# Fitting a nanobody to a helical surface of Fic

The nanobody covered a largely helical surface of Fic (filamentation induced by cAMP protein) from Gammaproteobacteria, where two aspartates and several polar side chains bordered a small hydrophobic patch. Nothing was assayed: all structures and effects on binding were model predictions.

Target sequence: MVESDGFDLTYFINNQLKFIHQAIHGLFDYVDKKQNEQSNALDLLSAYLADGKLNSRQAVIIQHAIKHPGAVYTIAGHKTPQNIAYATAKLDLERLAKLGLLQQSKRGRVFIFIAPNDLEQRIKEYQ

Starting nanobody: DVQLQASGGGSVQAGGSLRLSCVASQNISIFIAMGWYRQVPGSQRERVALIGRRSATYAGSVEGRFTISRDNAKNSIYLQMNNLKPEDSAVYYCRASNRYAYWGQGTQVTVSS

Modelled complex:
């Protein structure tokens, strides 16, 4: 046993081990949280689709947008691949922008819709 | 914190039925999505069924045979598995999601030919 200045070496060592254990535990919790947040957004998107809060065309856009921050969507670019009327494509995109899941803007005279960098967080908050 | 307790696994002959249960430690109304995943050793976990607040979606391989349901009064979801096939053998996990996601413990399902 080592005596030093009213300082218990055993107590000090045990406290250092506790602190190290807490720091390691915190790191694992952070990693788990990040992994869960990424897969969690896709689960929430699936639930929103199932519950009819989004349609299948909108879900395809958002699934792509999660993986491509800054991607630009246009009404014509949505209309043609889905083989739908212009008005339908416009409503799909405008409703996504109204829900905060896309950002509506202009490029010249054309409305564009942009995948936000924080889309996964917006999906969690859409509710 | 949230805990999910899965149960109801077991062994059954092909064509048989099993019902899995997942009980949450908190009111399940706090979850936007709940569901069941399954995993065979050496493979990735696959989603089997997911239920939102009102409606469900299924993997194509189980559609028509499996039914997910929720019982808010019992803080539970269920997976009714009918017409089971050997390829349905796996460890089944329940999952619940809101801002965060939670996993239950696995329950083994084994379907014999």
């Amino acid at each position: 046993m080592v005596e030093s200045d009213g300082f218990d070496l055993t107590y000090f060592i045990n406290n250092q081990l506790k602190f190290i254990h807490q720091a390691i535990h915190g790191l694992f919790d952070y990693v788990d949280k990040k992994q869960n947040e990424q897969s969690n957004a896709l689960d929430l998107l699936s639930a929103y689709l199932a519950d009819g809060k989004l349609n299948s065309r909108q879900a395809v856009i958002i699934q792509h947008a999660i993986k491509h921050p800054g991607a630009v969507y246009t009404i014509a670019g949505h209309k043609t691949p889905q083989n739908i009327a212009y008005a339908t494509a416009k409503l799909d995109l405008e409703r996504l922008a109204k829900l905060g899941l896309l950002q509506q803007s202009k490029r010249g005279r054309v409305f564009i819709f942009i995948a936000p960098n924080d889309l996964e967080q917006r999906i969690k908050e859409y509710q | 914190d949230v805990q999910l307790q899965a149960s109801g696994g077991g062994s059954v002959q092909a064509g048989g039925s099993l019902r899995l249960s997942c009980v949450a430690s908190q009111n399940i109304s706090i979850f936007i999505a709940m569901g069941w995943y399954r995993q065979v050793p050496g493979s990735q976990r696959e989603r089997v069924a997911l239920i939102g607040r009102r409606s469900a979606t299924y993997a194509g391989s189980v559609e028509g045979r499996f039914t997910i349901s929720r019982d808010n009064a019992k803080n539970s979801i269920y997976l009714q598995m009918n017409n089971l096939k050997p390829e349905d053998s796996a460890v089944y996990y329940c999952r619940a999601s809101n801002r965060y996601a939670y996993w239950g413990q696995g329950t083994q399902v084994t379907v014999s030919s």

Numbering runs sequentially along each chain, not by an antibody scheme. Initially, the binder's CDR1 rested against target Leu44, Tyr48 and Gln127, CDR2 stretched from target Asp43 to Asp51, and CDR3 met target Ser39, Asn40 and Asp43. Framework Tyr37 and Arg47 also engaged Asp43. Each variant was made from the best design so far, called the parent sequence. Mutated residues always belong to the binder, and their contact partners to the target.

## 1. p.Gly52Ala, p.Ser97Asn, p.Tyr100Asp

In CDR2, Gly52 grazed Ala47 and Asp51. In CDR3, Ser97 hydrogen-bonded to Asn40 and Asp43, while Tyr100 brushed Asn40. In predicted binding, these mutations made the nanobody far inferior to the parent sequence. No reliable pose emerged, so the loss could not be traced to any one change.

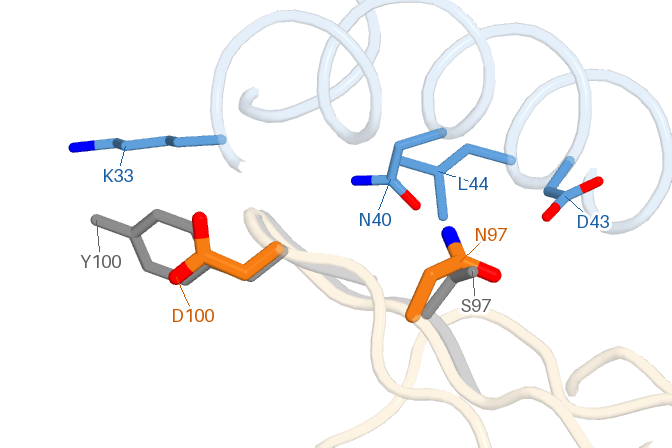
Mutations p.Ser97Asn and p.Tyr100Asp, overlaid on the parent pose near target Asn40 and Asp43, with old side chains gray, new ones orange and target residues blue. In every panel, a dashed line is a polar contact in that particular model; a bond that most other predictions lack is treated as absent in the text.

## 2. p.Gly52Val, p.Arg53Lys, p.Asn98Phe

Gly52 lay beside Ala47, while Arg53 in CDR2 and Asn98 in CDR3 made backbone hydrogen bonds to Asp51 and Asn40, respectively. The binder carrying these mutations was predicted to underperform the parent sequence badly. It could not be placed with confidence; branched valine or bulky phenylalanine may have crowded these close approaches.

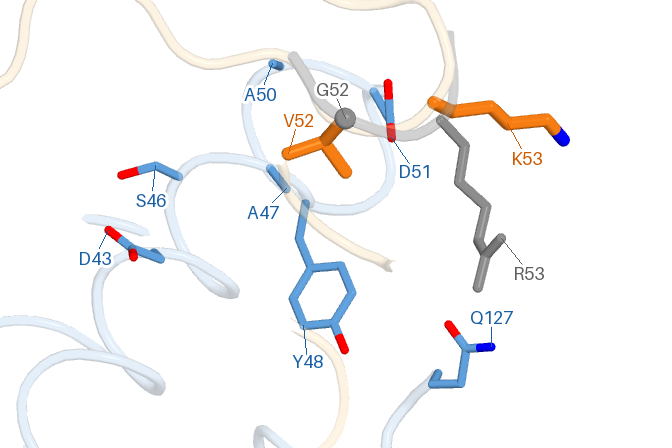
Mutations p.Gly52Val and p.Arg53Lys, overlaid on the parent pose near target Ala47 and Asp51.

## 3. p.Ser55Thr, p.Arg95Ala, p.Ser97Asp

Ser55 in CDR2 touched Ala50 and bonded to Asp51 through its backbone. In CDR3, Arg95 bonded to Ser39 and formed a salt bridge with Asp43, also a partner of Ser97. The predicted effect was much weaker binding, with no dependable pose. Removing a positive charge and adding a negative one beside Asp43 plausibly turned attraction into repulsion.

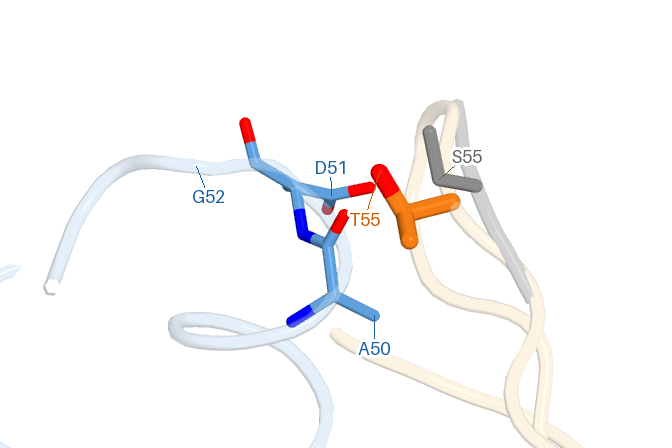
Mutation p.Ser55Thr, overlaid on the parent pose near target Ala50 and Asp51.

## 4. p.Leu50Tyr, p.Arg53Gln, p.Ala101Tyr

Leu50 in CDR2 lay across Asp43, Ser46 and Ala47, the Arg53 backbone held Asp51, and Ala101 in CDR3 sat against Asn40. Modelled binding was far inferior to that of the parent sequence. The placement was uncertain, but two tyrosine rings may have needed more room than the helix face offered.

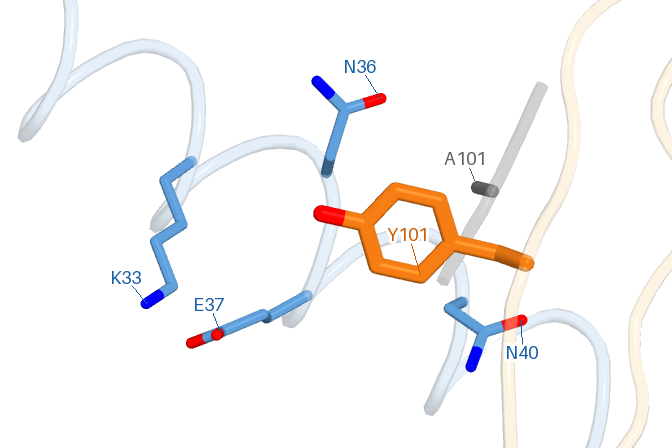
Mutation p.Ala101Tyr near target Asn36 and Asn40.

## 5. p.Ser55Tyr, p.Arg99Gln, p.Ala101Tyr

Ser55 contacted Ala50 and Asp51, while Asn40 received a backbone hydrogen bond from CDR3's Arg99 and packing from Ala101. This variant was predicted to fall far short of the parent sequence and had no convincing pose. Again tyrosines replaced smaller contact residues, suggesting crowding, although the lost arginine could also have mattered.

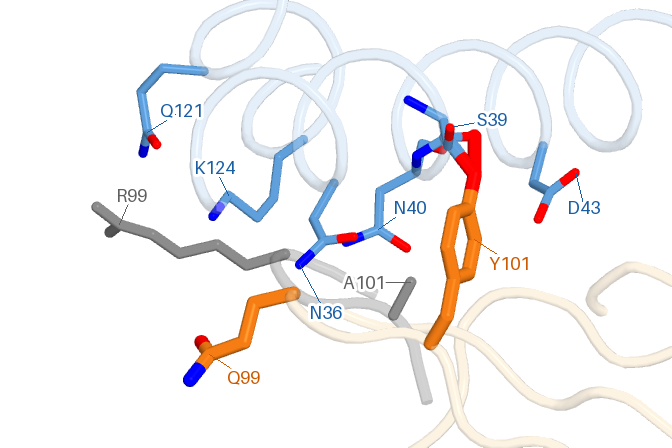
Mutations p.Ala101Tyr and p.Arg99Gln with target Asn36, Asn40, Gln121 and Lys124.

## 6. p.Thr57Val, p.Tyr100Asn, p.Ala101Ser

Thr57 in CDR2 had no persistent contact, Tyr100 only skimmed Asn40, and Ala101 rested on it. In predicted binding, these mutations made the nanobody superior to the parent sequence, and all three were carried forward.

Val57 lightly touched Ala50, while Asn100 and Ser101 kept their predecessors' contacts. Elsewhere, binder Tyr37 gained packing against Asp43, and Arg95 reached Asn40 and the backbone of Asn36, although Asn98 lost its bond to Asn40. The benefit may have come from this resettling of neighbours, with no single mutation shown to be responsible.

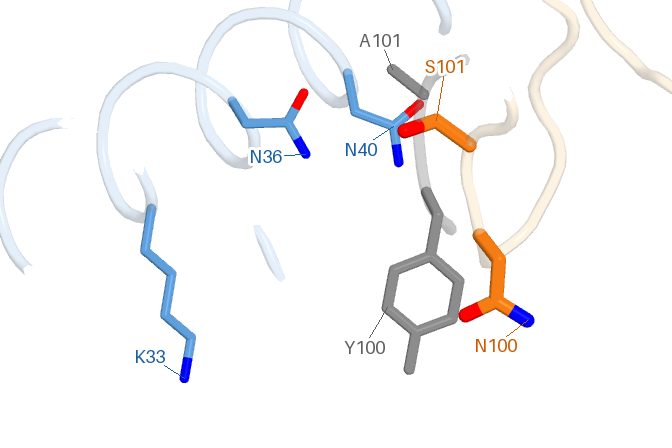
Mutations p.Ala101Ser and p.Tyr100Asn near target Lys33, Asn36 and Asn40.

## 7. p.Leu50Phe, p.Arg54Thr, p.Ser97Gln

In the new parent sequence, Leu50 still covered Asp43, Ser46 and Ala47, Arg54 in CDR2 hydrogen-bonded to Asp51, and Ser97 bonded to Asn40. The expected effect was a large weakening of binding. With no trustworthy pose, excess bulk at positions 50 and 97 was only a possible explanation.

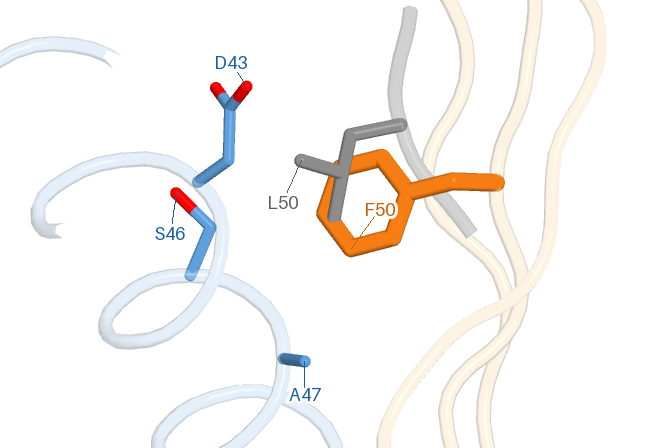
Mutation p.Leu50Phe near target Asp43, Ser46 and Ala47.

## 8. p.Gly52Arg, p.Arg54Ser, p.Ser55Asp

All three positions lay around Asp51: Gly52 grazed it, Arg54 and Ser55 bonded to it, and Ser55 also bonded to the Ala50 backbone. The mutations left computed binding far inferior to that of the parent sequence, with no settled pose. Arginine probably fitted poorly in a glycine's space, and the new aspartate may have repelled Asp51.

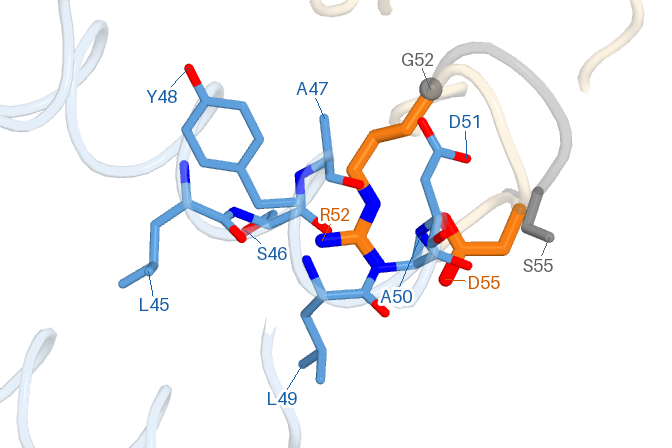
Mutations p.Gly52Arg and p.Ser55Asp, overlaid on the parent pose near target Ala47, Ala50 and Asp51.

## 9. p.Arg95Trp, p.Arg99Tyr, p.Ser101Asn

By now Arg95 linked Asn36, Ser39, Asn40 and Asp43, Arg99 formed a salt bridge with Glu125, and Ser101 leaned on Asn40. The mutated binder was predicted to underperform the parent sequence severely and could not be positioned reliably. Losing both salt bridges was a plausible cause, since neutral aromatic rings cannot replace arginine's charge.

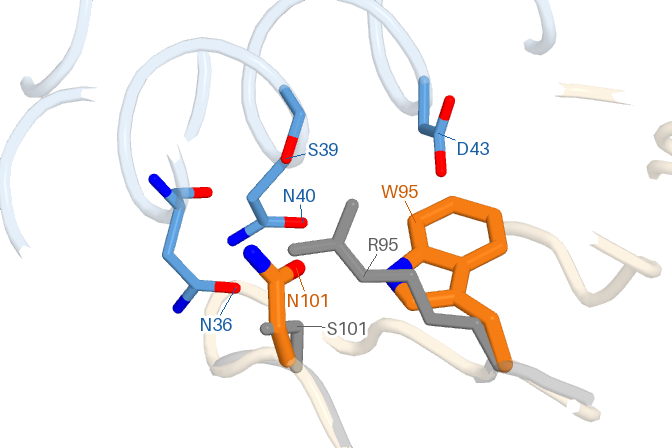
Mutations p.Arg95Trp and p.Ser101Asn, overlaid on the parent pose near target Asn36, Asn40 and Asp43.

## 10. p.Arg53Leu, p.Arg95Tyr, p.Asn98Trp

The Arg53 backbone bonded to Asp51, Arg95 held its polar network from Asn36 to Asp43, and Asn98 brushed Asn40 and Leu44. The modelled effect was much weaker binding, without a credible pose. Alanine, tryptophan and tyrosine at position 95 had now all accompanied large losses, suggesting a need for arginine's charge and hydrogen bonds, though none was tested alone.

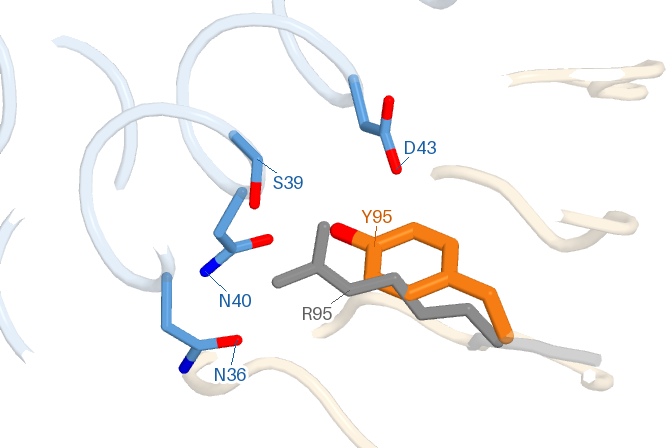
Mutation p.Arg95Tyr, overlaid on the parent pose near target Asn36, Ser39 and Asp43.

## 11. p.Gly52Ser, p.Arg99Met, p.Ser101Val

Gly52 scarcely met Ala47 and Asp51, Arg99 paired with Glu125, and Ser101 touched Asn40. In predicted binding, this variant was inferior to the parent sequence.

Ser52 packed against Ala47 and hydrogen-bonded to Asp51, but the backbones of binder Arg53 and Ser55 released Asp51, and Leu50 left Ser46. Met99 lay against Lys124 and Glu125 without a salt bridge, and Val101 stayed on Asn40. The new hydroxyl may have competed with the loop backbone for Asp51, compounding the loss of charge.

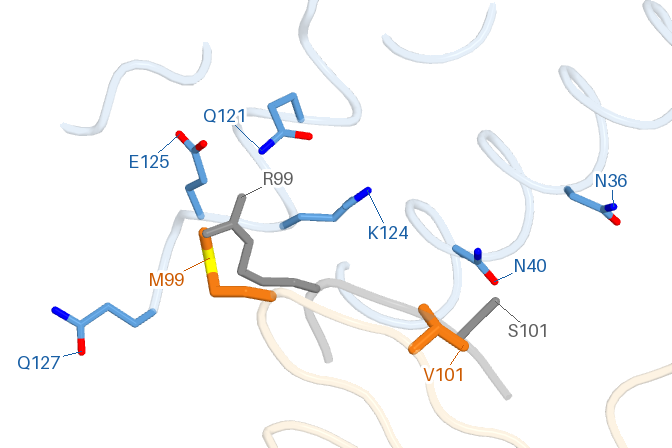
Mutations p.Arg99Met and p.Ser101Val with target Asn40, Lys124 and Glu125.

## 12. p.Ile32Leu, p.Ser55Tyr, p.Ser101Asn

Ile32 in CDR1 covered hydrophobic Leu44 and Tyr48, Ser55 engaged Ala50 and Asp51, and Ser101 met Asn40. This binder was computed to perform far below the parent sequence. No firm pose was available, but the result fitted a preference for small residues at 55 and 101. The effect of leucine remained unresolved.

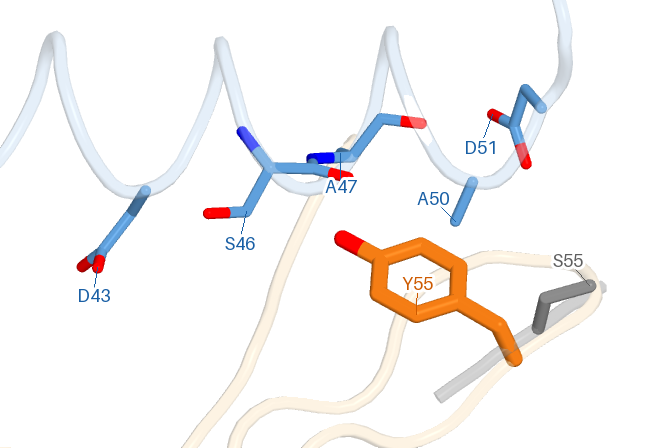
Mutation p.Ser55Tyr near target Ala47, Ala50 and Asp51.

## 13. p.Gly52Tyr, p.Arg53Lys, p.Asn98Lys

Gly52 sat close to Ala47 and Asp51, the Arg53 backbone bonded to Asp51, and Asn98 skimmed Asn40 and Leu44. Binding was predicted to become much weaker, and the complex was poorly defined. Like valine and arginine before it, tyrosine at 52 was probably too large to let CDR2 approach the helix.

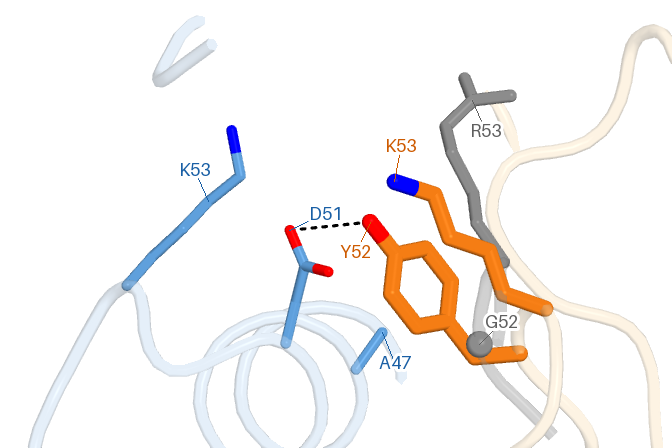
Binder mutations p.Gly52Tyr and p.Arg53Lys near the target's Ala47, Asp51 and Lys53.

## 14. p.Leu50Asn, p.Ser55Asn

Leu50 packed across Asp43, Ser46 and Ala47, while Ser55 bonded to Ala50 and Asp51. The pair of mutations made modelled binding inferior to that of the parent sequence.

Asn50 exchanged that packing for a hydrogen bond to Asp43, and Asn55 kept Ala50 but lost Asp51. Binder Ala33 gained contact with Asp43, whereas Arg47 lost its bond to Ser46 and Arg54 its bond to the Asp51 backbone. An added polar contact apparently could not repay the lost packing and neighbouring bonds.

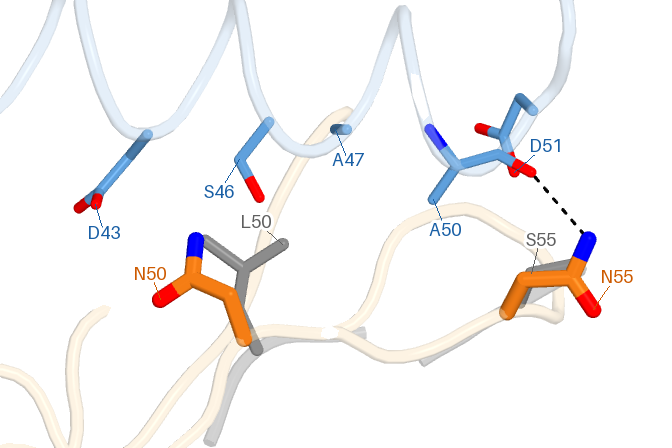
Mutations p.Ser55Asn and p.Leu50Asn near target Asp43, Ser46, Ala50 and Asp51.

## 15. p.Arg53Lys, p.Arg54Lys, p.Ser55Gly

All three residues bonded to Asp51 through their backbones. Arg54 additionally bonded to the Asp51 backbone, and Ser55 to that of Ala50. The binder carrying these mutations was predicted to outperform the parent sequence, and it became the new parent.

Each position kept its own backbone bond, and Lys54 packed against Asp51, although the additional bonds disappeared. This suggested that the main chain provided the essential grip. The lysines preserved positive charge near the aspartate, and glycine may have eased the turn.

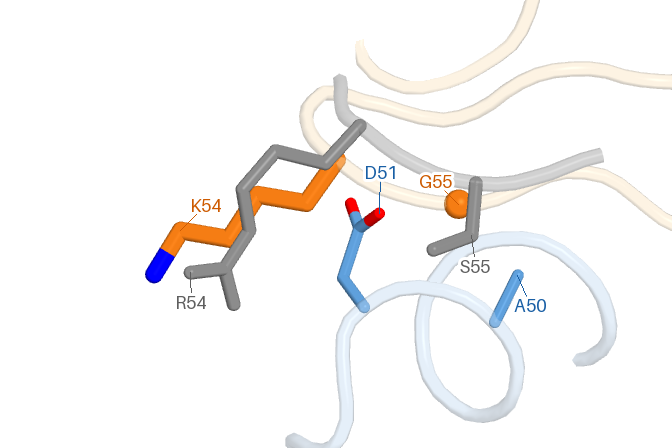
Mutations p.Ser55Gly and p.Arg54Lys near target Ala50 and Asp51.

## 16. p.Ile32Phe, p.Lys53Asn, p.Asn98Phe

Ile32 rested on Leu44 and Tyr48, the backbone of binder Lys53 held Asp51, and Asn98 lightly touched Asn40 and Leu44. The computed effect was much weaker binding.

Phe32 kept the old contacts and added Ala47 and the target's Lys53. Asn53 retained the backbone bond, while Phe98 only grazed Asn40, Leu44 and Lys124. However, binder Arg95 lost a bond to Asn36, and Arg99 its salt bridge with Glu125. The rings may have displaced CDR3, costing more than the wider packing supplied.

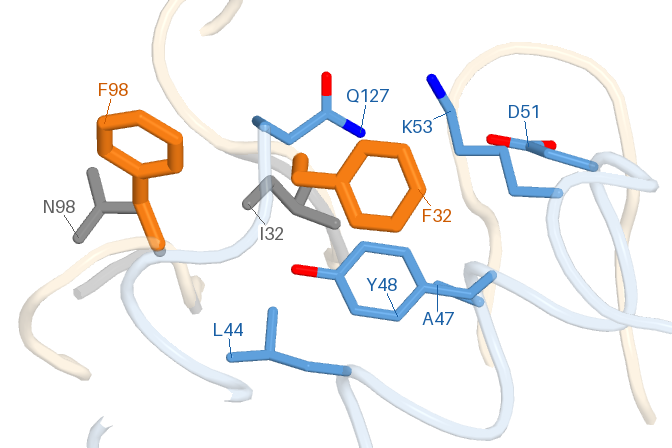
Mutations p.Ile32Phe and p.Asn98Phe with target Leu44, Ala47 and Tyr48.

## 17. p.Ala33Phe, p.Ser97Asn

Ala33 in CDR1 made glancing contact with Asp43, Leu44 and Ala47, and Ser97 hydrogen-bonded to Asn40. Predicted binding was inferior to that of the parent sequence.

Phe33 packed against all three of its neighbours, but binder Tyr37 lost packing with Asp43, and Leu50 with Ser46 and Ala47. Asn97 merely brushed Asn40 and Leu44, although Arg95 gained a bond to Asn40. The ring seemed to win its contacts at the expense of existing ones.

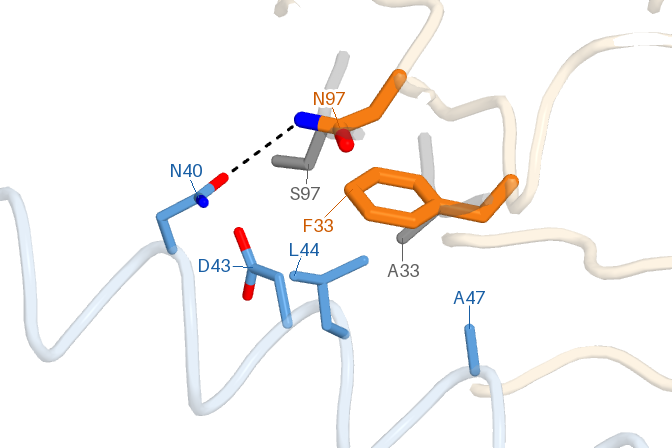
Mutations p.Ala33Phe and p.Ser97Asn near target Asn40, Asp43, Leu44 and Ala47.

## 18. p.Gly52Ala, p.Asn98Ser

Both old residues made only faint contacts, Gly52 with Ala47 and Asp51, and Asn98 with Asn40 and Leu44. This binder was predicted to outperform the parent sequence, and both mutations were kept.

Ala52 packed against Ala47 and the Ser98 backbone bonded to Asn40, while binder Gly55 lost its bond to Asp51. A methyl group plausibly filled a small gap. The same alanine had appeared in variant 1, so that loss probably reflected its companion mutations or the different parent.

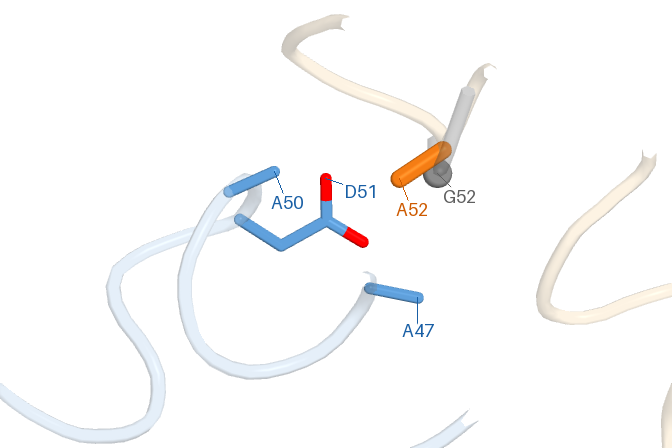
Mutation p.Gly52Ala near target Ala47, Ala50 and Asp51.

## What this target wants from a binder

Variant 18 was the best design, carrying p.Gly52Ala, p.Arg53Lys, p.Arg54Lys, p.Ser55Gly, p.Thr57Val, p.Asn98Ser, p.Tyr100Asn and p.Ala101Ser. Its predicted binding was far better than the starting nanobody's, with moderate confidence in the modelled interface.

Final sequence: DVQLQASGGGSVQAGGSLRLSCVASQNISIFIAMGWYRQVPGSQRERVALIAKKGAVYAGSVEGRFTISRDNAKNSIYLQMNNLKPEDSAVYYCRASSRNSYWGQGTQVTVSS

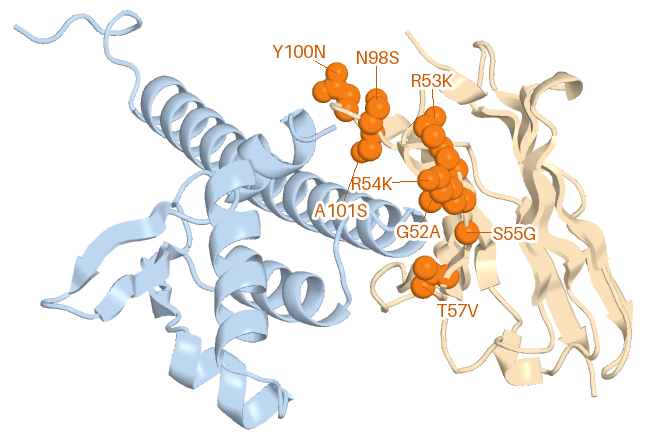
The final complex, with the target pale blue, the binder pale orange and side chains that differ from the start as orange spheres.

The predictions favored a binder that answered the target's acidic residues. Target Asp43 took salt bridges from binder Arg47 and Arg95 and a hydrogen bond from Tyr37. Target Glu125 paired with Arg99, and target Asp51 accepted backbone bonds from Lys53 and Lys54. Around target Asn40, the models favored small residues, with serines at binder positions 97, 98 and 101, while binder Arg95 and Trp103 bonded to target Asn36.

For packing, the predictions favored modest aliphatic side chains: binder Ile32 on target Leu44 and Tyr48, and binder Leu50 and Ala52 on target Ala47. They disfavored replacing Arg95, putting acids beside the target's aspartates, making position 50 polar, or going beyond alanine at 52 or serine at 55. Because mutations always came in groups, these preferences remained inferences, but every variant that introduced an aromatic ring at this interface was predicted to bind less well.